Interviewer: The target is a DUF1330 domain-containing protein, or possibly one domain of it.

Target sequence: MPKGYWVSVYRTISDPEKLAAYNKLARQAVQPWGGRTLVRGGRVVAHDAGIAERTVLVEFDSFEQAVAARESAAYQEALVALSDGVERDFRIVEGID

Starting nanobody, numbered sequentially along the chain: QVQLVESGGGSVQAGGSLRLSCAASGNTLSAYVMGWFRQAPGKEREGVAALNPGDGSTYYADSVKGRFTVSLDNAKNTVYLQMNSLKPEDTALYYCAAKYDDGDKLTIRPRKYEYWGQGTQVTVSA

Structure prediction before any mutation:
Amino acid sequence: MPKGYWVSVYRTISDPEKLAAYNKLARQAVQPWGGRTLVRGGRVVAHDAGIAERTVLVEFDSFEQAVAARESAAYQEALVALSDGVERDFRIVEGID
Amino acid sequence: QVQLVESGGGSVQAGGSLRLSCAASGNTLSAYVMGWFRQAPGKEREGVAALNPGDGSTYYADSVKGRFTVSLDNAKNTVYLQMNSLKPEDTALYYCAAKYDDGDKLTIRPRKYEYWGQGTQVTVSA
């Protein structure tokens, strides 16, 4: 079964306190859905239109689990905490396996 | 993004003391976990101490426990490293670093930190 992935590429972090609150809630929210963080703010080299800012990658057992985690009540609460604190490109994508 | 500038380095005889400062600009430290690191010539960068401003927790490398103290001044947006009972083996370039607080356990692993200062030299003579 192909894995599901959250790919979150940050553009602007205007309110680091909102991001910190979001991070704590989001980390708890993904656990029941089997989310496994593979990247969280590691080094970034950017090319072309890429932005050398915080990147987060979370792996799930399936695309459907990744979507369900995003839609969960717990994650929606995390999004309320995040509010307008960042600008990011957030994608849920299916793996090839 | 947060910018970090270390100061307070210098030369001191063994047994002496120094206080390093890490001034932050661009953002407040309250959203970050702060760390102190060091790199001696020919060695890998190693963790020295960490502080979470949110809950006040600290963590120290075994080699510095009881001698070094990390602290925070929120009003000055500055983290300090008080180094007492200095030894020649403490000679290194000392770095301040920050990472976003994600609720993880406090760590002194350099690869977990996202933003770095340029360092301040500490030299301890015998």
């Amino acid at each position: 079964m192909p894995k599901g992935y959250w790919v979150s590429v940050y553009r602007t972090i205007s309110d680091p306190e909102k991001l910190a609150a979001y991070n704590k809630l989001a980390r708890q929210a993904v656990q029941p859905w089997g989310g496994r963080t593979l990247v969280r703010g590691g080094r970034v080299v950017a090319h072309d239109a890429g932005i050398a800012e915080r990147t987060v990658l979370v792996e799930f057992d399936s695309f459907e689990q990744a979507v369900a985690a995003r839609e969960s009540a717990a994650y929606q609460e995390a999004l309320v905490a995040l509010s307008d604190g960042v600008e990011r490109d957030f994608r849920i994508v299916e793996g090839i396996d | 993004q947060v910018q970090l500038v270390e100061s307070g380095g210098g030369s001191v005889q063994a047994g002496g003391s120094l206080r390093l400062s890490c001034a932050a600009s661009g953002n407040t430290l309250s959203a970050y976990v702060m760390g102190w690191f060091r790199q001696a010539p020919g060695k890998e960068r190693e963790g020295v101490a960490a502080l979470n401003p949110g809950d006040g927790s600290t963590y120290y490398a075994d080699s510095v426990k009881g001698r070094f103290t990390v602290s925070l001044d929120n009003a000055k947006n500055t983290v300090y490293l008080q180094m007492n009972s200095l030894k020649p083996e403490d000679t290194a370039l000392y770095y301040c670093a920050a990472k976003y607080d994600d609720g993880d356990k406090l760590t002194i692993r350099p690869r977990k930190y996202e933003y770095w200062g340029q360092g301040t030299q500490v030299t301890v003579s015998a």

Every structure and binding effect discussed here is computed, not measured.

Would the nanobody be predicted to bind better or worse after S30D and D104A?

Designer: Worse, and the candidate has no reliable pose. In the parent, the best design so far, S30 in CDR1 hydrogen-bonds to the target's E17, while D104 in CDR3 forms salt bridges with the target's R27 and R40. Aspartate at 30 could repel the glutamate, and alanine at 104 cannot pair with arginine. Either might be responsible, and neither is kept.

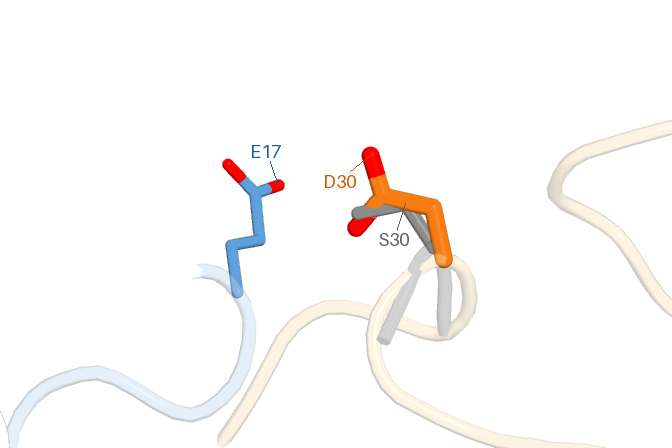
S30D near target E17, overlaid on the parent's pose, with the old side chain gray, the new one orange and target residues blue. These views use one predicted model apiece and draw its polar contacts as dashes; a bond that most other predictions lack is treated as absent in the text.

Interviewer: Say what G54A and K99A are expected to do to the interaction.

Designer: Nothing notable; it holds. Neither the binder's G54 in CDR2 nor its K99 in CDR3 touches the target consistently, and nor do the alanines. The binder's Y115 gains a hydrogen bond to the target's E53, with no evident benefit. The parent stays.

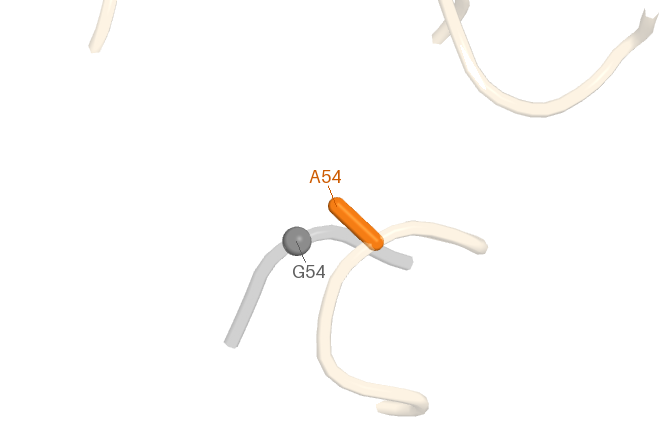
G54A, with no target residue close enough to be drawn.

Interviewer: Do T28I and Y32L make this a weaker binder in the predictions?

Designer: No, a much stronger one. In CDR1, T28 only grazes the target's E17, whereas I28 rests against the target's helical P16. Y32 lay against that proline, but L32 has no lasting contact. The binder's N27 also leaves P16, and D104 loses its bridge to the target's R40. Isoleucine may be a better nonpolar partner for the proline ring, though the substitutions are not separated and the contacts hardly explain so large a gain. This candidate becomes the parent.

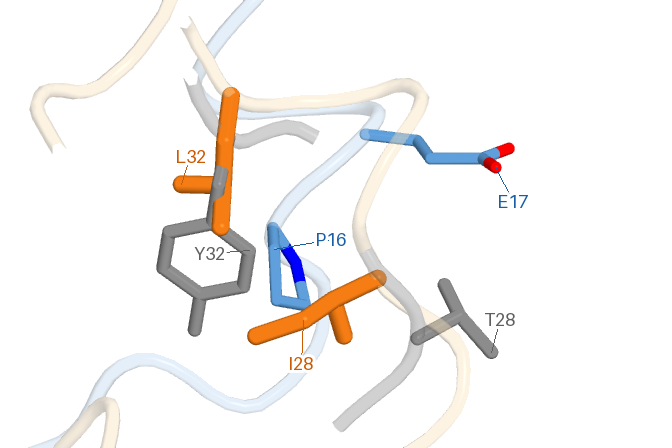
T28I and Y32L with target P16 and E17.

Interviewer: Pick the word for predicted binding with D102A and E114K: stronger or weaker?

Designer: Weaker, by a lot, with no dependable pose. In the parent's CDR3, D102 touches the target's N23 and pairs with its R40, while E114 lies against the target's loop residue G41 and pairs with its R54. The substitutions remove both acids and put a positive charge where an arginine is waiting, which plausibly explains the loss. Both are discarded.

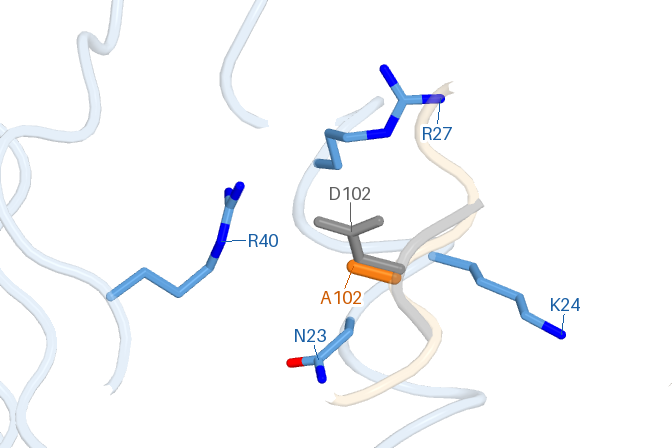
D102A overlaid on the parent's pose, with target N23, K24, R27 and R40.

Interviewer: I'm tempted to drop Y100W with D102Q. Would that mean missing a better binder?

Designer: No, drop it; predicted binding declines sharply and the pose is uncertain. The parent's Y100, in CDR3, nestles among the target's I13, P16, L19 and R54. Tryptophan may be too large for that mostly nonpolar patch, and glutamine at 102 lacks the charge to pair with the target's R40. I can't divide the blame.

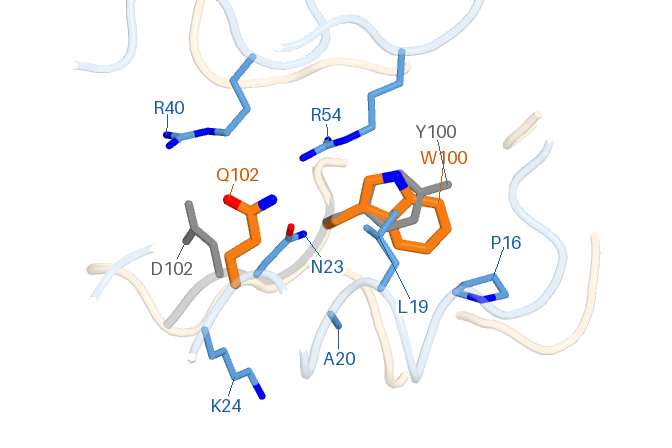
Y100W and D102Q overlaid on the parent's pose, with target residues including P16, L19, R40 and R54.

Interviewer: Would binding be modelled as better or worse after D101W and D104W?

Designer: Far worse, so the parent stands. These CDR3 aspartates form salt bridges along a target helix, D101 with K24 and D104 with R27. No trustworthy pose emerges for the candidate, but two bulky rings could crowd that helix as well as removing the charge pairs.

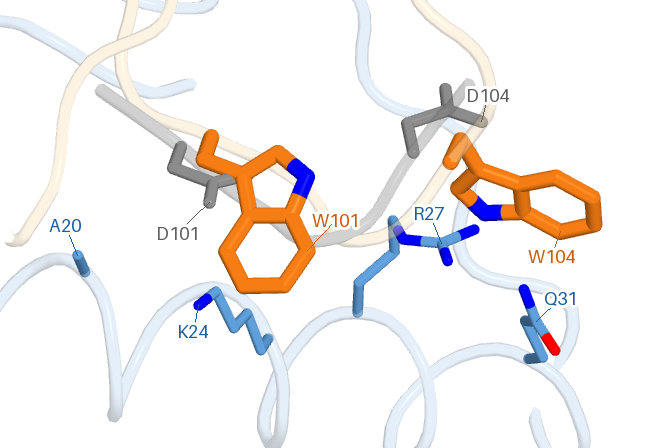
D101W and D104W overlaid on the parent's pose, with target A20, K24, R27 and Q31.

Interviewer: What are Y100L and D102G predicted to do to the interaction?

Designer: They loosen it greatly, leaving the placement unresolved, and are not kept. Leucine is nonpolar but may not span the target's I13, P16, L19 and R54 as the tyrosine ring does. Glycine at 102 gives up the bridge to the target's R40 and makes the loop more flexible. Either could be costly.

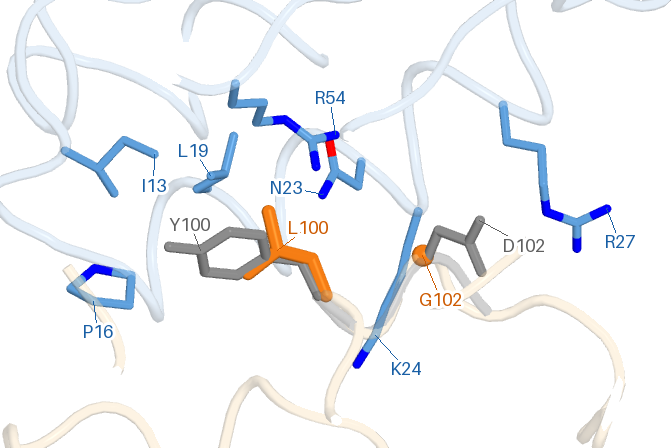
Y100L and D102G overlaid on the parent's pose, with target residues including I13, L19, N23 and R54.

Interviewer: Does D104S alone make this a weaker binder?

Designer: No, predicted binding is essentially unchanged. D104 leans on the target's R27 and forms a salt bridge with it, while serine only brushes it. That bridge therefore seems dispensable in this parent, perhaps because pairing charges barely repays the cost of taking them out of water. The parent keeps D104.

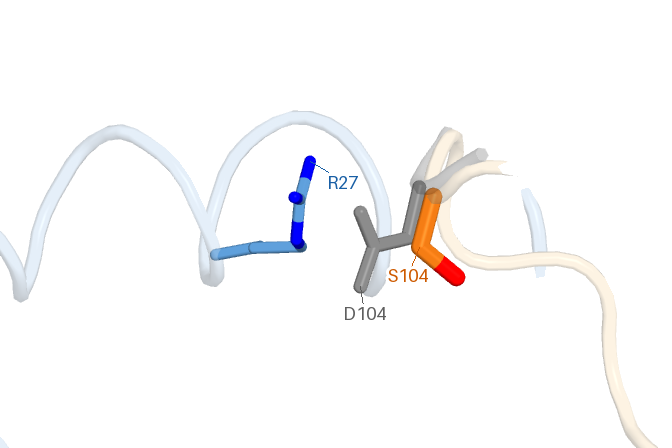
D104S beside target R27.

Interviewer: Stronger or weaker, in the predictions, with D101L and D102W?

Designer: Much weaker, with no convincing pose. The parent's D101 pairs with the target's K24, and its D102 with the target's R40. Two hydrophobic side chains would leave those charges without their partners, and tryptophan needs far more room beside the target's N23. Neither goes forward.

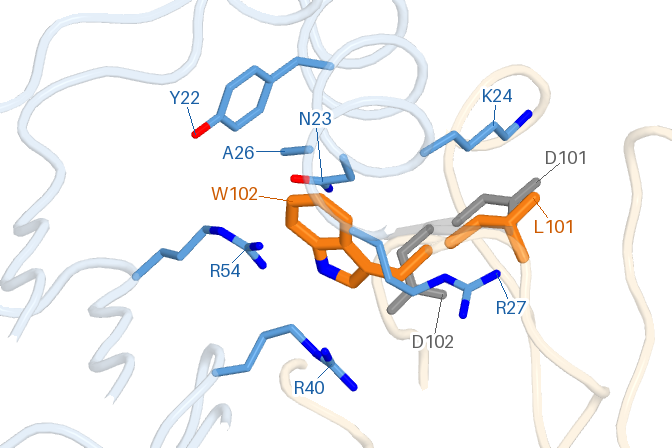
D101L and D102W overlaid on the parent's pose, with target residues including N23, K24, R27 and R40.

Interviewer: Would dropping I28P with Y100W mean missing a better binder?

Designer: No, binding is expected to fall steeply, and the pose is doubtful. The parent's I28 and Y100 both touch the target's P16, so this disturbs two contacts with one residue. Proline could also bend CDR1. Both candidates containing W100 fare badly, but each carries a second substitution, so tryptophan is only a suspect. The parent stays.

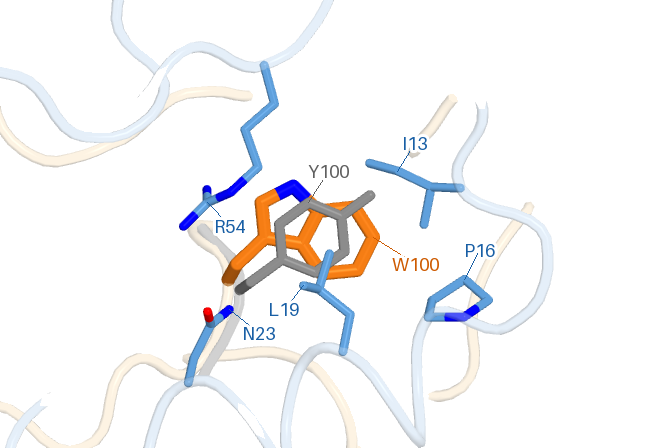
Y100W with target I13, P16, L19, N23 and R54.

Interviewer: Would the nanobody bind better or worse after D104M?

Designer: Neither; it should be similar. Methionine still lies along the target's R27, though without aspartate's salt bridge, and the binder's Y100 loses touch with the target's P16. Together with serine, this suggests that 104 can do without its charge. With no gain, the parent is retained.

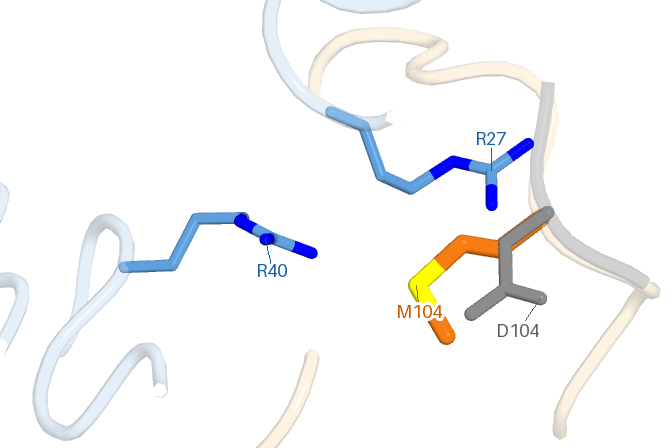
D104M with target R27 and R40.

Interviewer: Say what K112Y does to the modelled interaction.

Designer: It tightens it. Yet neither lysine nor tyrosine at this CDR3 position makes a persistent contact with the target, and the binder's Y100 slips away from the target's P16, so the contacts don't explain the gain. Removing a positive charge may help against an arginine-rich surface, or tyrosine may steady the loop. This candidate is the new parent.

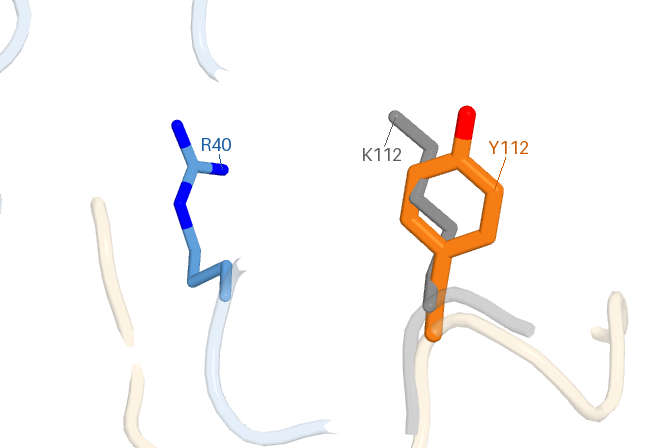
K112Y with target R40.

Interviewer: Do D102S and G103Y make it a weaker binder?

Designer: Yes, far weaker by prediction, and no pose can be trusted. Serine cannot reproduce D102's salt bridge with the target's R40. The parent's G103 just skims the target's K24 and R27, and a tyrosine there might crowd them or restrict the CDR3 backbone. Both substitutions are set aside.

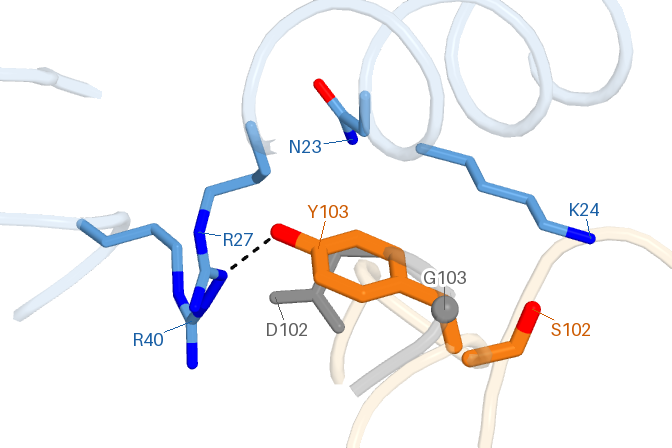
D102S and G103Y with target N23, K24, R27 and R40.

Interviewer: Pick the word for expected binding with D101Q and Y115F: stronger or weaker?

Designer: Stronger. Q101 gives up aspartate's salt bridge with the target's K24 but still touches that lysine, reaches the target's A20 and makes a backbone-mediated hydrogen bond with its N23. In CDR3, Y115 had slight contact with the target's I13, and F115 has none that lasts. Elsewhere, the binder's D104 regains its bridge to R40 and E114 settles against R54, although K99 comes close to the like-charged R40. A better fit along the helix may outweigh the lost charge pair, but neither substitution is isolated. Both enter the parent.

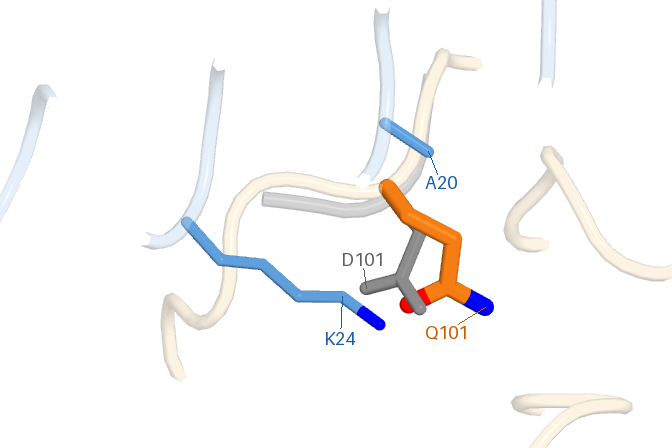
D101Q with target A20 and K24.

Interviewer: I'm tempted to drop G103P with E114P. Would I miss a better binder?

Designer: No, computed binding declines a great deal. P103 actually makes more contact than glycine, meeting the target's N23, K24 and R27, with a backbone hydrogen bond to R27. But P114 loses glutamate's bridge to the target's R54 and only grazes its G41, G42 and R43. The binder's Y100 also leaves R54, and Q101 leaves A20. The missing bridge may be the cause, or two prolines may distort CDR3. The parent is unchanged.

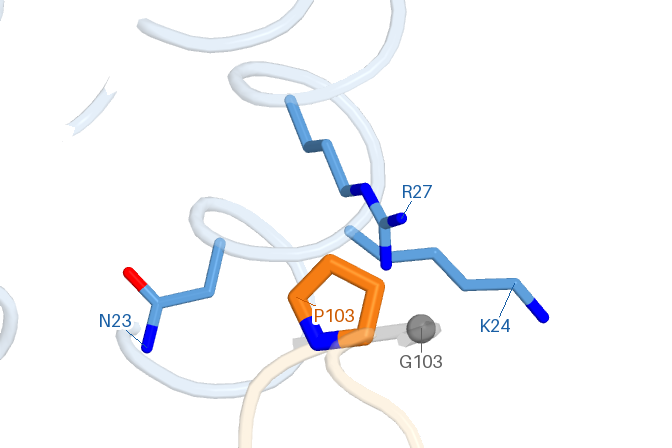
G103P with target N23, K24 and R27.

Interviewer: Would predicted binding be better or worse after E114Q alone?

Designer: Much worse, apparently. Glutamine is about glutamate's size and still touches the target's R54. It also meets the target's G42, hydrogen-bonds to its E53 and makes a backbone-to-backbone bond with its G41. Other contacts shift: the binder's Y100 and D102 gain hydrogen bonds, while A31 leaves the target's E17 and Q101 leaves its A20. The salt bridge to R54 is gone, though, and the new bonds don't compensate. I infer that the negative charge matters, which also fits the lysine and proline candidates. E114 stays.

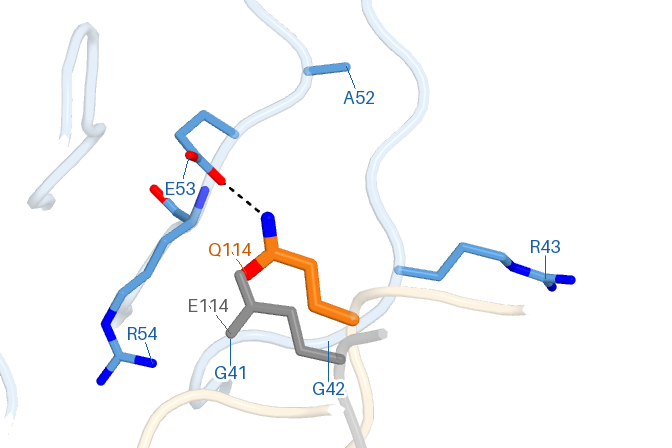
E114Q with target residues including G41, G42, E53 and R54.

Interviewer: What are Q101K and D102N expected to do to the interaction?

Designer: They loosen it severely, and the pose becomes unreliable. Lysine replaces a glutamine that fits against the target's A20, N23 and K24, and could repel K24. Asparagine keeps roughly the shape of D102 but lacks the charge for its bridge to the target's R40. Both are plausible causes, and the parent is kept.

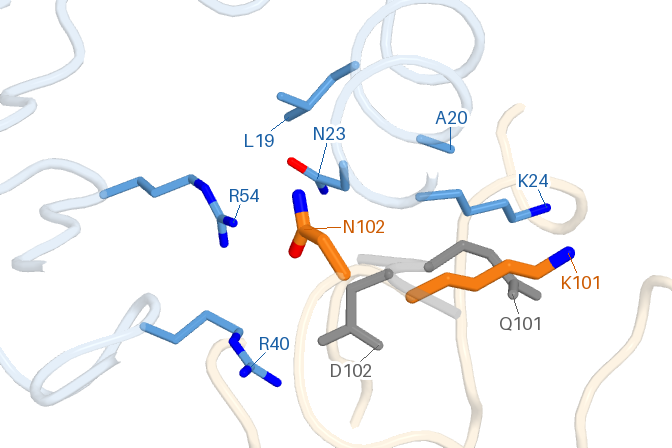
Q101K and D102N overlaid on the parent's pose, with target residues including A20, N23, K24 and R40.

Interviewer: Which design comes out best overall?

Designer: The one carrying T28I, Y32L, D101Q, K112Y and Y115F. It has a confidently modelled interface and is predicted to bind far better than the starting nanobody.

Its sequence is: QVQLVESGGGSVQAGGSLRLSCAASGNILSALVMGWFRQAPGKEREGVAALNPGDGSTYYADSVKGRFTVSLDNAKNTVYLQMNSLKPEDTALYYCAAKYQDGDKLTIRPRYYEFWGQGTQVTVSA

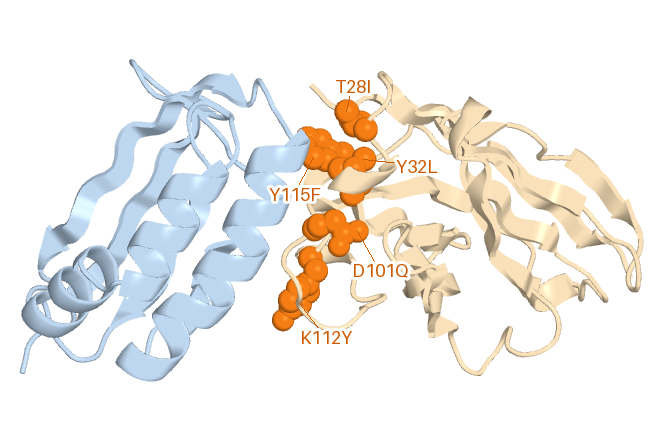
The final complex, with the target pale blue, the binder pale orange and side chains that differ from the start as orange spheres.

Interviewer: So what does this target want from a binder?

Designer: The predictions favor acids facing two of its arginines: the binder's E114 against R54, and D102 against R40. The case for E114 is clearest, since glutamine alone is very costly. Every candidate replacing D102 fares badly, but always with a second substitution.

They also favor nonpolar contact, with I28 and A31 at the target's P16, and Y100 across its I13, L19 and R54, though neither I28 nor Y100 is examined alone. The best design keeps S30 hydrogen-bonded to the target's E17, a neutral, polar Q101 along its A20, N23 and K24, and a small G103. Position 104 is more forgiving, accepting serine or methionine opposite R27, and tyrosine beats lysine at 112 without steady target contact.

What they suggest avoiding is neutralizing 102 or 114, placing positive charges opposite the target's K24 or R54, and crowding 100 through 104 with bulky rings. Extra contacts do not seem to make up for a key charge pair.